The target was a Clostridiaceae protein annotated as polyketide cyclase / dehydrase and lipid transport.

Target sequence: MEQGILIYKNIHEVYSVVEDNLRKALKLKGPLLHQESIYHMPSLKGERKVRQVITEVEENRLLSFVSFLGQDQVKTTYSFRDEGDGFTYVRLKEEATSDSMLRKYNYLLFSLPVLSSGAKKKLQRKLQSLKQMLEGEKK

Starting minibinder sequence: MSEEEIEELEEDIYALFFYMFPPGTGFYSPETLKRWLKELGALAKRLAAEGYSPEEIMMKVMILLGQLMEEAEEEAQ

Folding the sequences together gives this model.
Amino acid sequence: MEQGILIYKNIHEVYSVVEDNLRKALKLKGPLLHQESIYHMPSLKGERKVRQVITEVEENRLLSFVSFLGQDQVKTTYSFRDEGDGFTYVRLKEEATSDSMLRKYNYLLFSLPVLSSGAKKKLQRKLQSLKQMLEGEKK
Amino acid sequence: MSEEEIEELEEDIYALFFYMFPPGTGFYSPETLKRWLKELGALAKRLAAEGYSPEEIMMKVMILLGQLMEEAEEEAQ
Repeated sequence: MEQGILIYKNIHEVYSVVEDNLRKALKLKGPLLHQESIYHMPSLKGERKVRQVITEVEENRLLSFVSFLGQDQVKTTYSFRDEGDGFTYVRLKEEATSDSMLRKYNYLLFSLPVLSSGAKKKLQRKLQSLKQMLEGEKK
Repeated sequence: MSEEEIEELEEDIYALFFYMFPPGTGFYSPETLKRWLKELGALAKRLAAEGYSPEEIMMKVMILLGQLMEEAEEEAQ
């Protein structure tokens, strides 16, 4: 699942804000590459541990991390492209790997557009929030 | 449904939830996500008691989750 947005700020500013947001979200300090954190995710039976690992860091181009819950994995990737004129195109991608639930129920995901629409809107809302933070718009 | 089948269904619902809301994307609050997960679990248990199959239950769970996400988007206006 991938969405993109055009942000009217230069690529260094955009990348720096995304990197800072990632540090705060994962509670990391210093160089990001290969750092790990543990997130305690709510479950129906208390809390489950999710291990998160920074897997790719390329300044002004790419930031990725993988979340692990048992055999299930989700890779999250921010990518950045300089569009000229001080503008930046940001893509946000989430991709599941080794997810046994998707193997059982993938046919339902294709037949339920409200859920796939919600997943796309979630990514677009994150990108819109990033754009608003960087551009300083309040409306 | 047997206890074992219900437990497997609950694990599948949790895997769906993890896929949709991996930590670090941070858009919804922990309180919101906890509430949604409880709602999905309650629906699943009710439908299991009513005799629905695991596939039917998962379909209805996915529909409810999509509706909860749409409602949250509307409230963010």

All structures and outcomes described here were computed predictions, and none was measured in a laboratory.

The first mutant, L16P/M20V, was a poorer predicted binder than the starting design. In the binder's first helix, L16 had rested against target M101, and M20 against target L115 and A119. Both replacements met target F110 instead, the binder shifted, and its E8 and D12 lost their salt bridges to target K104. Proline disrupts helices and valine has less reach than methionine, so either substitution could have been responsible.

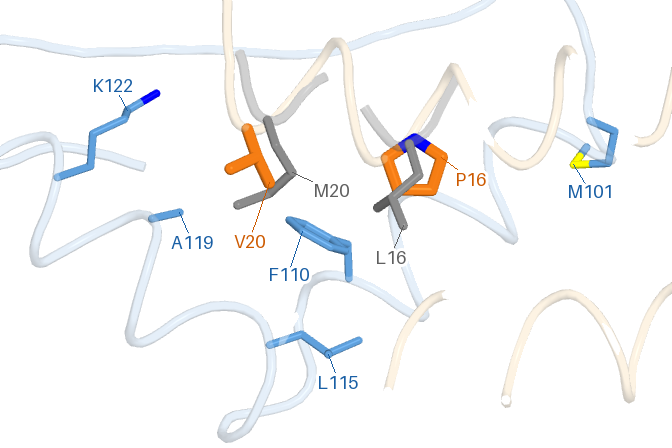
L16P and M20V are shown with target M101, F110, L115, A119 and K122, with old side chains in gray, new ones in orange and target residues in blue. The close-ups each come from a single predicted structure, whose polar contacts are dashed; the discussion ignores those that don't recur across predictions.

F18V/M62F was predicted to impair binding severely. F18, in the first helix, had occupied a largely hydrophobic pocket that included target M41, V50, L69 and V74. M62, in the third helix, had lain among target L108, L109, L112 and L115. The mutant could not be placed reliably on the target. Valine may have underfilled the pocket, or a rigid phenylalanine may have fitted the leucines poorly.

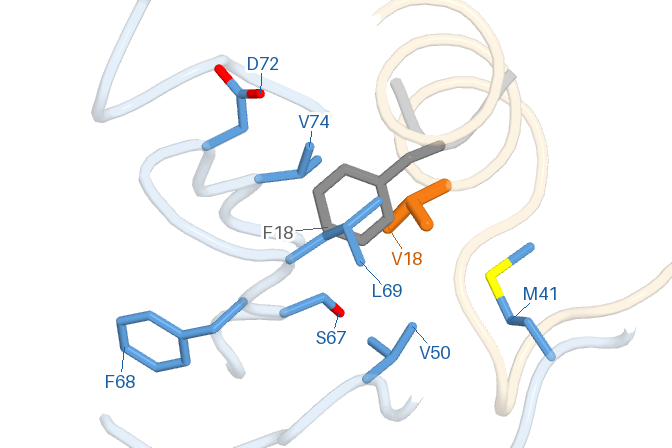
F18V is shown among target M41, V50, S67, F68, L69, D72 and V74.

Predicted affinity was also far lower for F21N/M69E. Originally, F21 in the loop after the binder's first helix touched target K122, while M69 in the third helix covered target G118. With no dependable model of the mutant complex, the new contacts were unknown. Both substitutions made a hydrophobic side chain polar, and a charged glutamate would plausibly be costly to bury against a glycine.

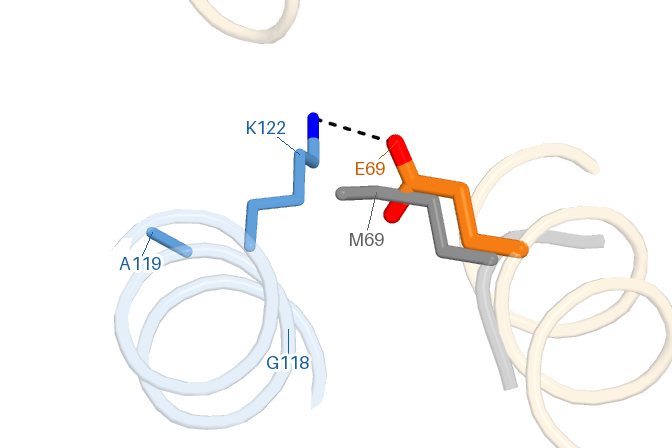
M69E is shown beside target G118, A119 and K122.

D12Q/Y14D left predicted binding essentially unchanged, and the starting design was retained. In the first helix, Q12 gave up the salt bridge to target K104, stayed against Y105 and reached R103. Where Y14 had simply touched target S43, D14 added hydrogen bonds to S43 and the L44 backbone, along with a salt bridge to target R48. These gains may have been offset by the lost bridge and the cost of removing water from polar groups.

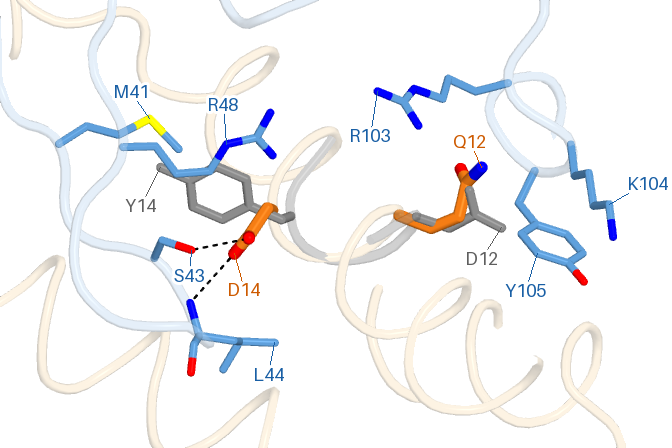
D12Q and Y14D are shown with target S43, L44, R48, R103, K104 and Y105.

The F18Y/Y19I pair was expected to hurt. Y18 kept target M41 and L69 but left much of the pocket, meeting R48 and hydrogen bonding to the P42 backbone. Its neighbor in the first helix exchanged target A96 and L102 for D72, V74 and M101, and binder M62 lost most of its leucine patch. The added hydroxyl may have drawn the ring toward a polar partner, although its effect was not separated from that of I19.

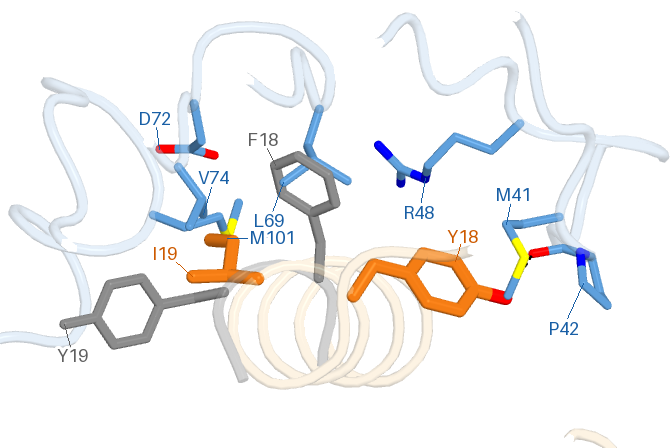
F18Y and Y19I are shown with target M41, P42, R48, L69, D72, V74 and M101.

Y14M/F18W made little difference to predicted affinity and was not kept. M14 preserved the contact with target S43 and added M41. W18 retained nearly all of the phenylalanine's pocket contacts and formed a hydrogen bond to target Y39. The pocket thus seemed able to accommodate a larger aromatic ring, though with no evident benefit in this pairing.

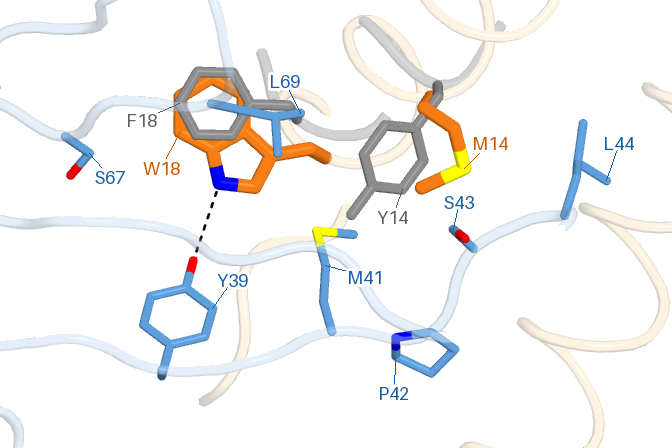
Y14M and F18W are shown with target Y39, M41, S43, S67 and L69.

With F18Y/P23L, predicted binding was reduced. This time Y18 remained in the pocket, hydrogen bonded to the backbone of target S67. In the binder's loop, P23 had lain against target Y39 and V50 and made a backbone hydrogen bond to Q52, whereas L23 reached only F65. The binder shifted and lost its salt bridges to target K104. Tyrosine had now featured in two poorer mutants, but losing the proline's rigidity could also have mattered.

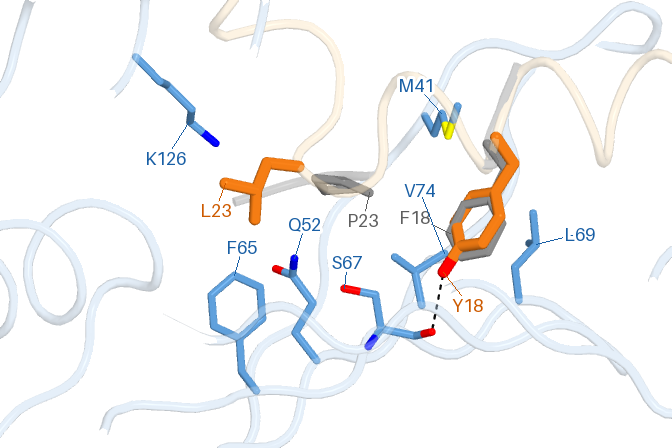
F18Y and P23L are shown with target M41, Q52, F65, S67, L69 and V74.

The single substitution Y14H was expected neither to help nor to hurt, so the starting sequence remained the best design so far. Histidine stayed beside target S43 and also touched L44, forming a hydrogen bond to its backbone. As with aspartate, an extra polar interaction with this target loop apparently brought little, perhaps because water could satisfy the same groups.

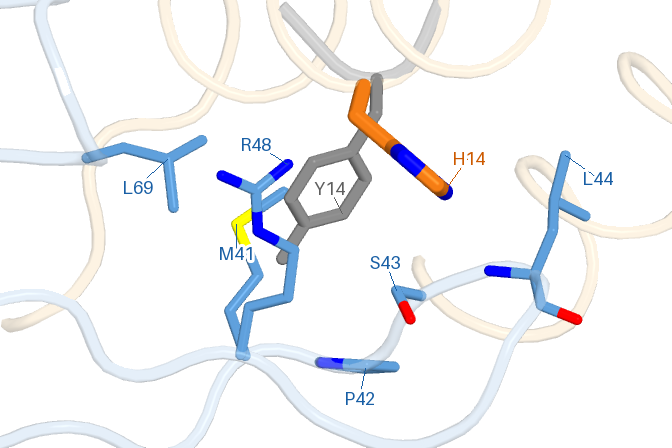
Y14H is shown near target M41, P42, S43, L44, R48 and L69.

Y14V/A15S was predicted to improve binding and became the best design so far. V14 lay against target L44 instead of S43, pairing two aliphatic side chains. S15 kept the alanine's contact with target M101 and added a hydrogen bond to D72, while binder L37 gained a contact with target P42. Since earlier mutants at position 14 had been neutral, the small serine hydroxyl was an appealing explanation, but neither substitution was tested alone.

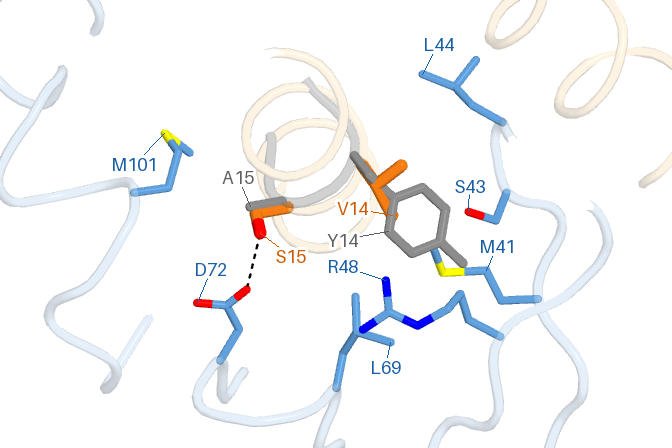
Y14V and A15S are shown with target S43, L44, D72 and M101.

On this new background, E10Q/D12E left predicted affinity about the same and was not carried forward. Position 10, in the first helix, touched target L44 whether charged or neutral. E12 preserved the salt bridge to target K104 and added a hydrogen bond to Y105, but no longer touched M101. These conservative changes appeared to leave the local chemistry much as it was.

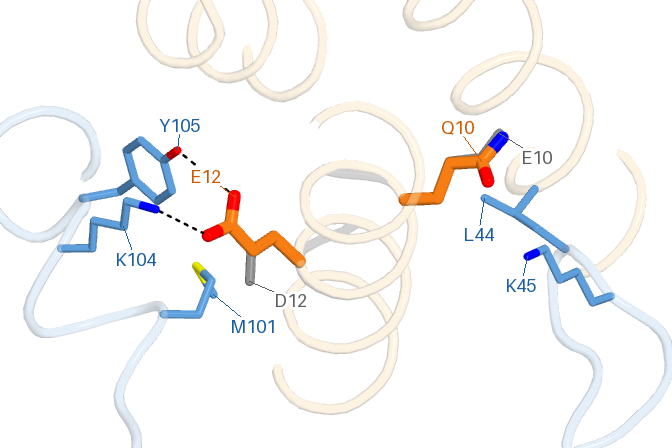
E10Q and D12E are shown with target L44, K45, M101, K104 and Y105.

M20V/G41F was a poorer predicted binder than the best design so far. V20 kept the backbone hydrogen bond to target K122 but lost the methionine's contacts with L115 and A119. In the second helix, F41 settled against target L44, which glycine had only grazed, while binder E10, V14 and L37 all lost contact with that leucine. The new ring may have crowded out existing partners, and valine again seemed too short at position 20.

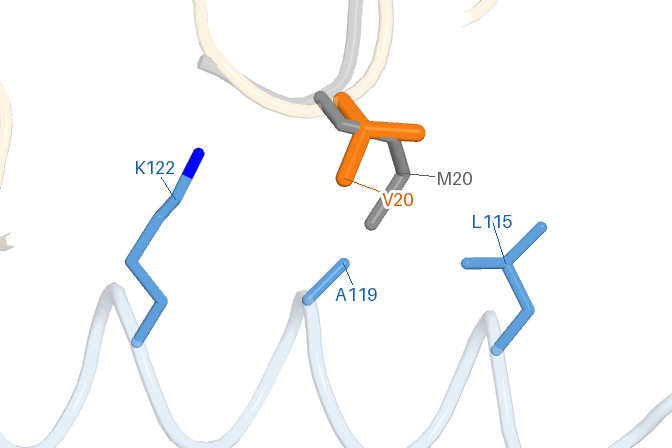
M20V is shown with target L115, A119 and K122.

Predicted affinity was higher with F27V, which was carried forward. The phenylalanine in the binder's loop had touched only target R125. Valine fitted against target K122, R125 and K126, and its backbone formed a hydrogen bond to R125. Elsewhere, binder Y28 gained a contact with target K122, and binder E70 a salt bridge to target K121. The gain belonged to this substitution alone, probably because a smaller side chain let the loop sit closer to the basic target helix.

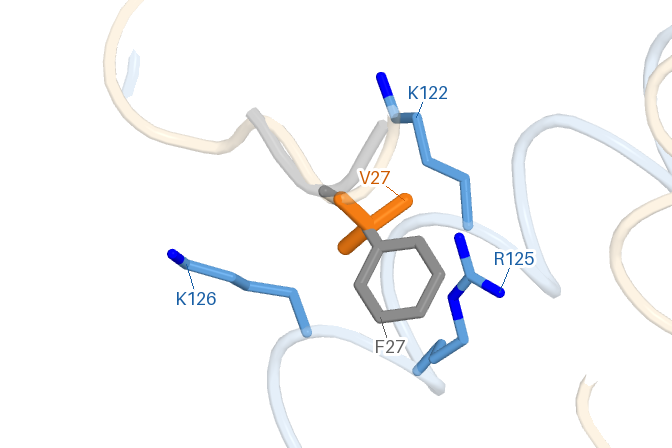
F27V is shown with target K122, R125 and K126.

Y19I/F21L was expected to help further, and both substitutions were retained. Y19 had hydrogen bonded to target D72 and touched V74, A96 and L102, whereas I19 lay among the nonpolar target residues A96, M101 and L102. L21 only brushed target K122, against which phenylalanine had rested, and target A119 passed from binder M20 to M69. The contacts did not clearly explain the gain. Y19I had earlier appeared in a poorer mutant, so its partner substitution or the background evidently mattered.

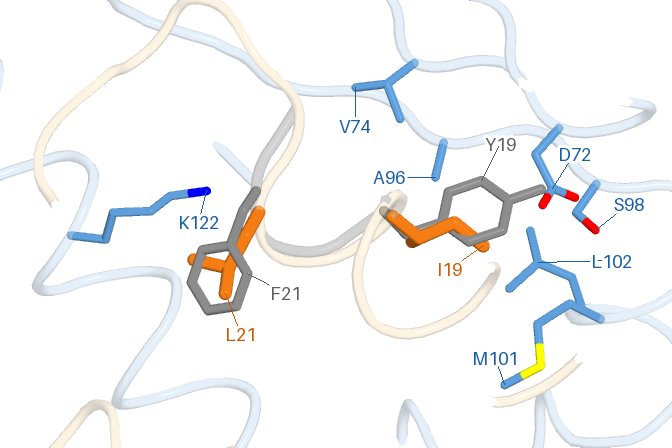
Y19I and F21L are shown with target D72, V74, A96, M101, L102 and K122.

Predicted binding was reduced by Y28V/M69S, which was discarded. Y28, in the binder's loop, had leaned on target K122, but valine found no consistent partner. M69 had spanned target G118, A119 and K122; of these, serine kept only G118, although its backbone hydrogen bonded to R125. Both substitutions removed side-chain bulk from the same target helix, a loss that the new bond presumably could not repay.

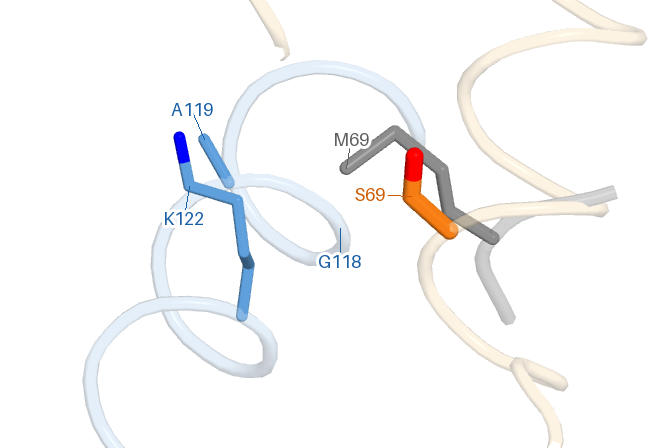
M69S is shown with target G118, A119 and K122.

G24P/E70L gave a better predicted binder and replaced the best design so far. In the binder's loop, G24 had scarcely reached target Q52 and F65, whereas proline nestled against A25, L26, Y39 and F65 and made a backbone hydrogen bond to target K126. In the third helix, L70 surrendered the glutamate's hydrogen bonds to target S117 and G118 and its salt bridge to K121, instead lying across those residues and V114. A stiffer loop, greater nonpolar burial or both may have outweighed the lost polar bonds.

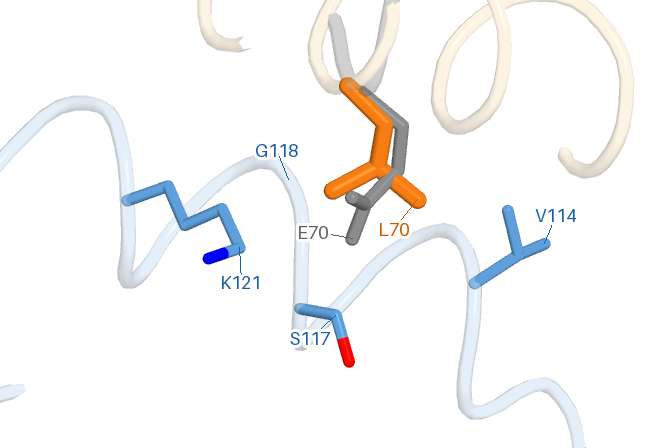
E70L is shown with target V114, S117, G118 and K121.

E8D/L37V had no appreciable effect on predicted binding and was not adopted. The shorter D8, in the first helix, lost the salt bridge to target K104. In the second helix, V37 kept target S43 and L44 but no longer reached P42. These contacts seemed dispensable, perhaps because binder D12 also paired with target K104 and binder K34 also touched target P42.

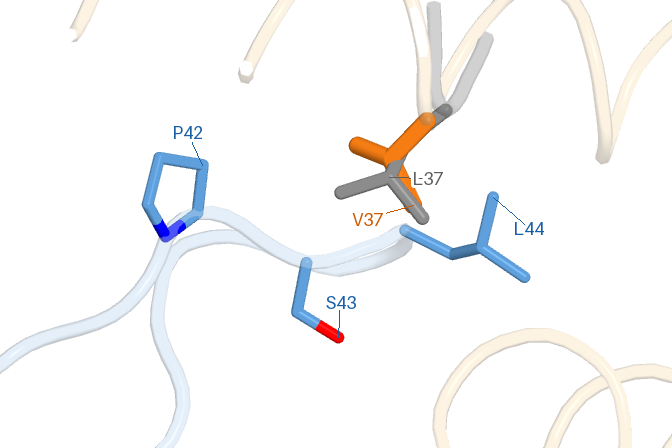
L37V is shown with target P42, S43 and L44.

The best design overall carried Y14V/A15S/Y19I/F21L/G24P/F27V/E70L. It was a far better predicted binder than the starting design, and its interface was modelled with confidence.

Final sequence: MSEEEIEELEEDIVSLFFIMLPPPTGVYSPETLKRWLKELGALAKRLAAEGYSPEEIMMKVMILLGQLMLEAEEEAQ

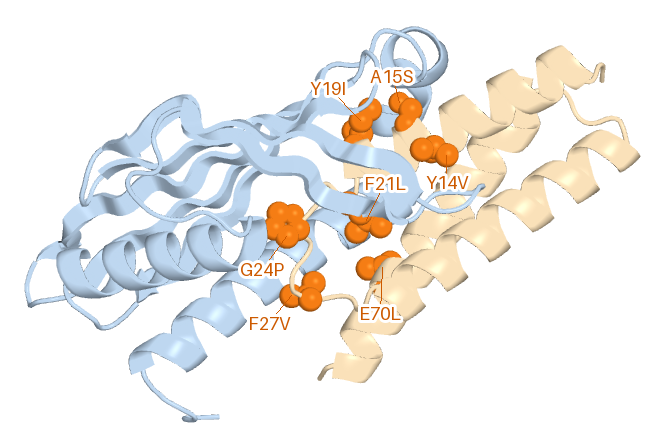
The whole final complex is shown with the target in pale blue, the binder in pale orange and the side chains that differ from the start as orange spheres.

Taken together, the predictions favored a largely hydrophobic interface built around an aromatic residue at binder position 18, in the target pocket lined by M41, V50, L69 and V74. Phenylalanine served there, and tryptophan was tolerated. Nearby, the favored combination placed valine at 14 against target L44, a small hydrogen bond donor at 15 beside target D72, and aliphatic residues at 19 and 21. Long, flexible methionines at binder positions 20, 62 and 69 covered the target surface from Y105 to K122, supported by leucine at 70. In the binder's loop, the predictions favored prolines at 23 and 24 against target Y39 and a compact valine at 27 beside target R125 and K126. Of the retained substitutions, only F27V was assessed alone.

The predictions argued against valine or tyrosine at binder position 18, shorter or polar replacements for M20 and M69, proline within the first helix, and phenylalanine at 41 or 62. Mutants carrying F21N, P23L or Y28V also fared poorly, although all of these warnings came from paired substitutions. Binder positions 8, 10, 12 and 37 tolerated conservative changes and position 14 accepted varied chemistry, while extra hydrogen bonds or salt bridges at 12 and 14 brought no predicted advantage.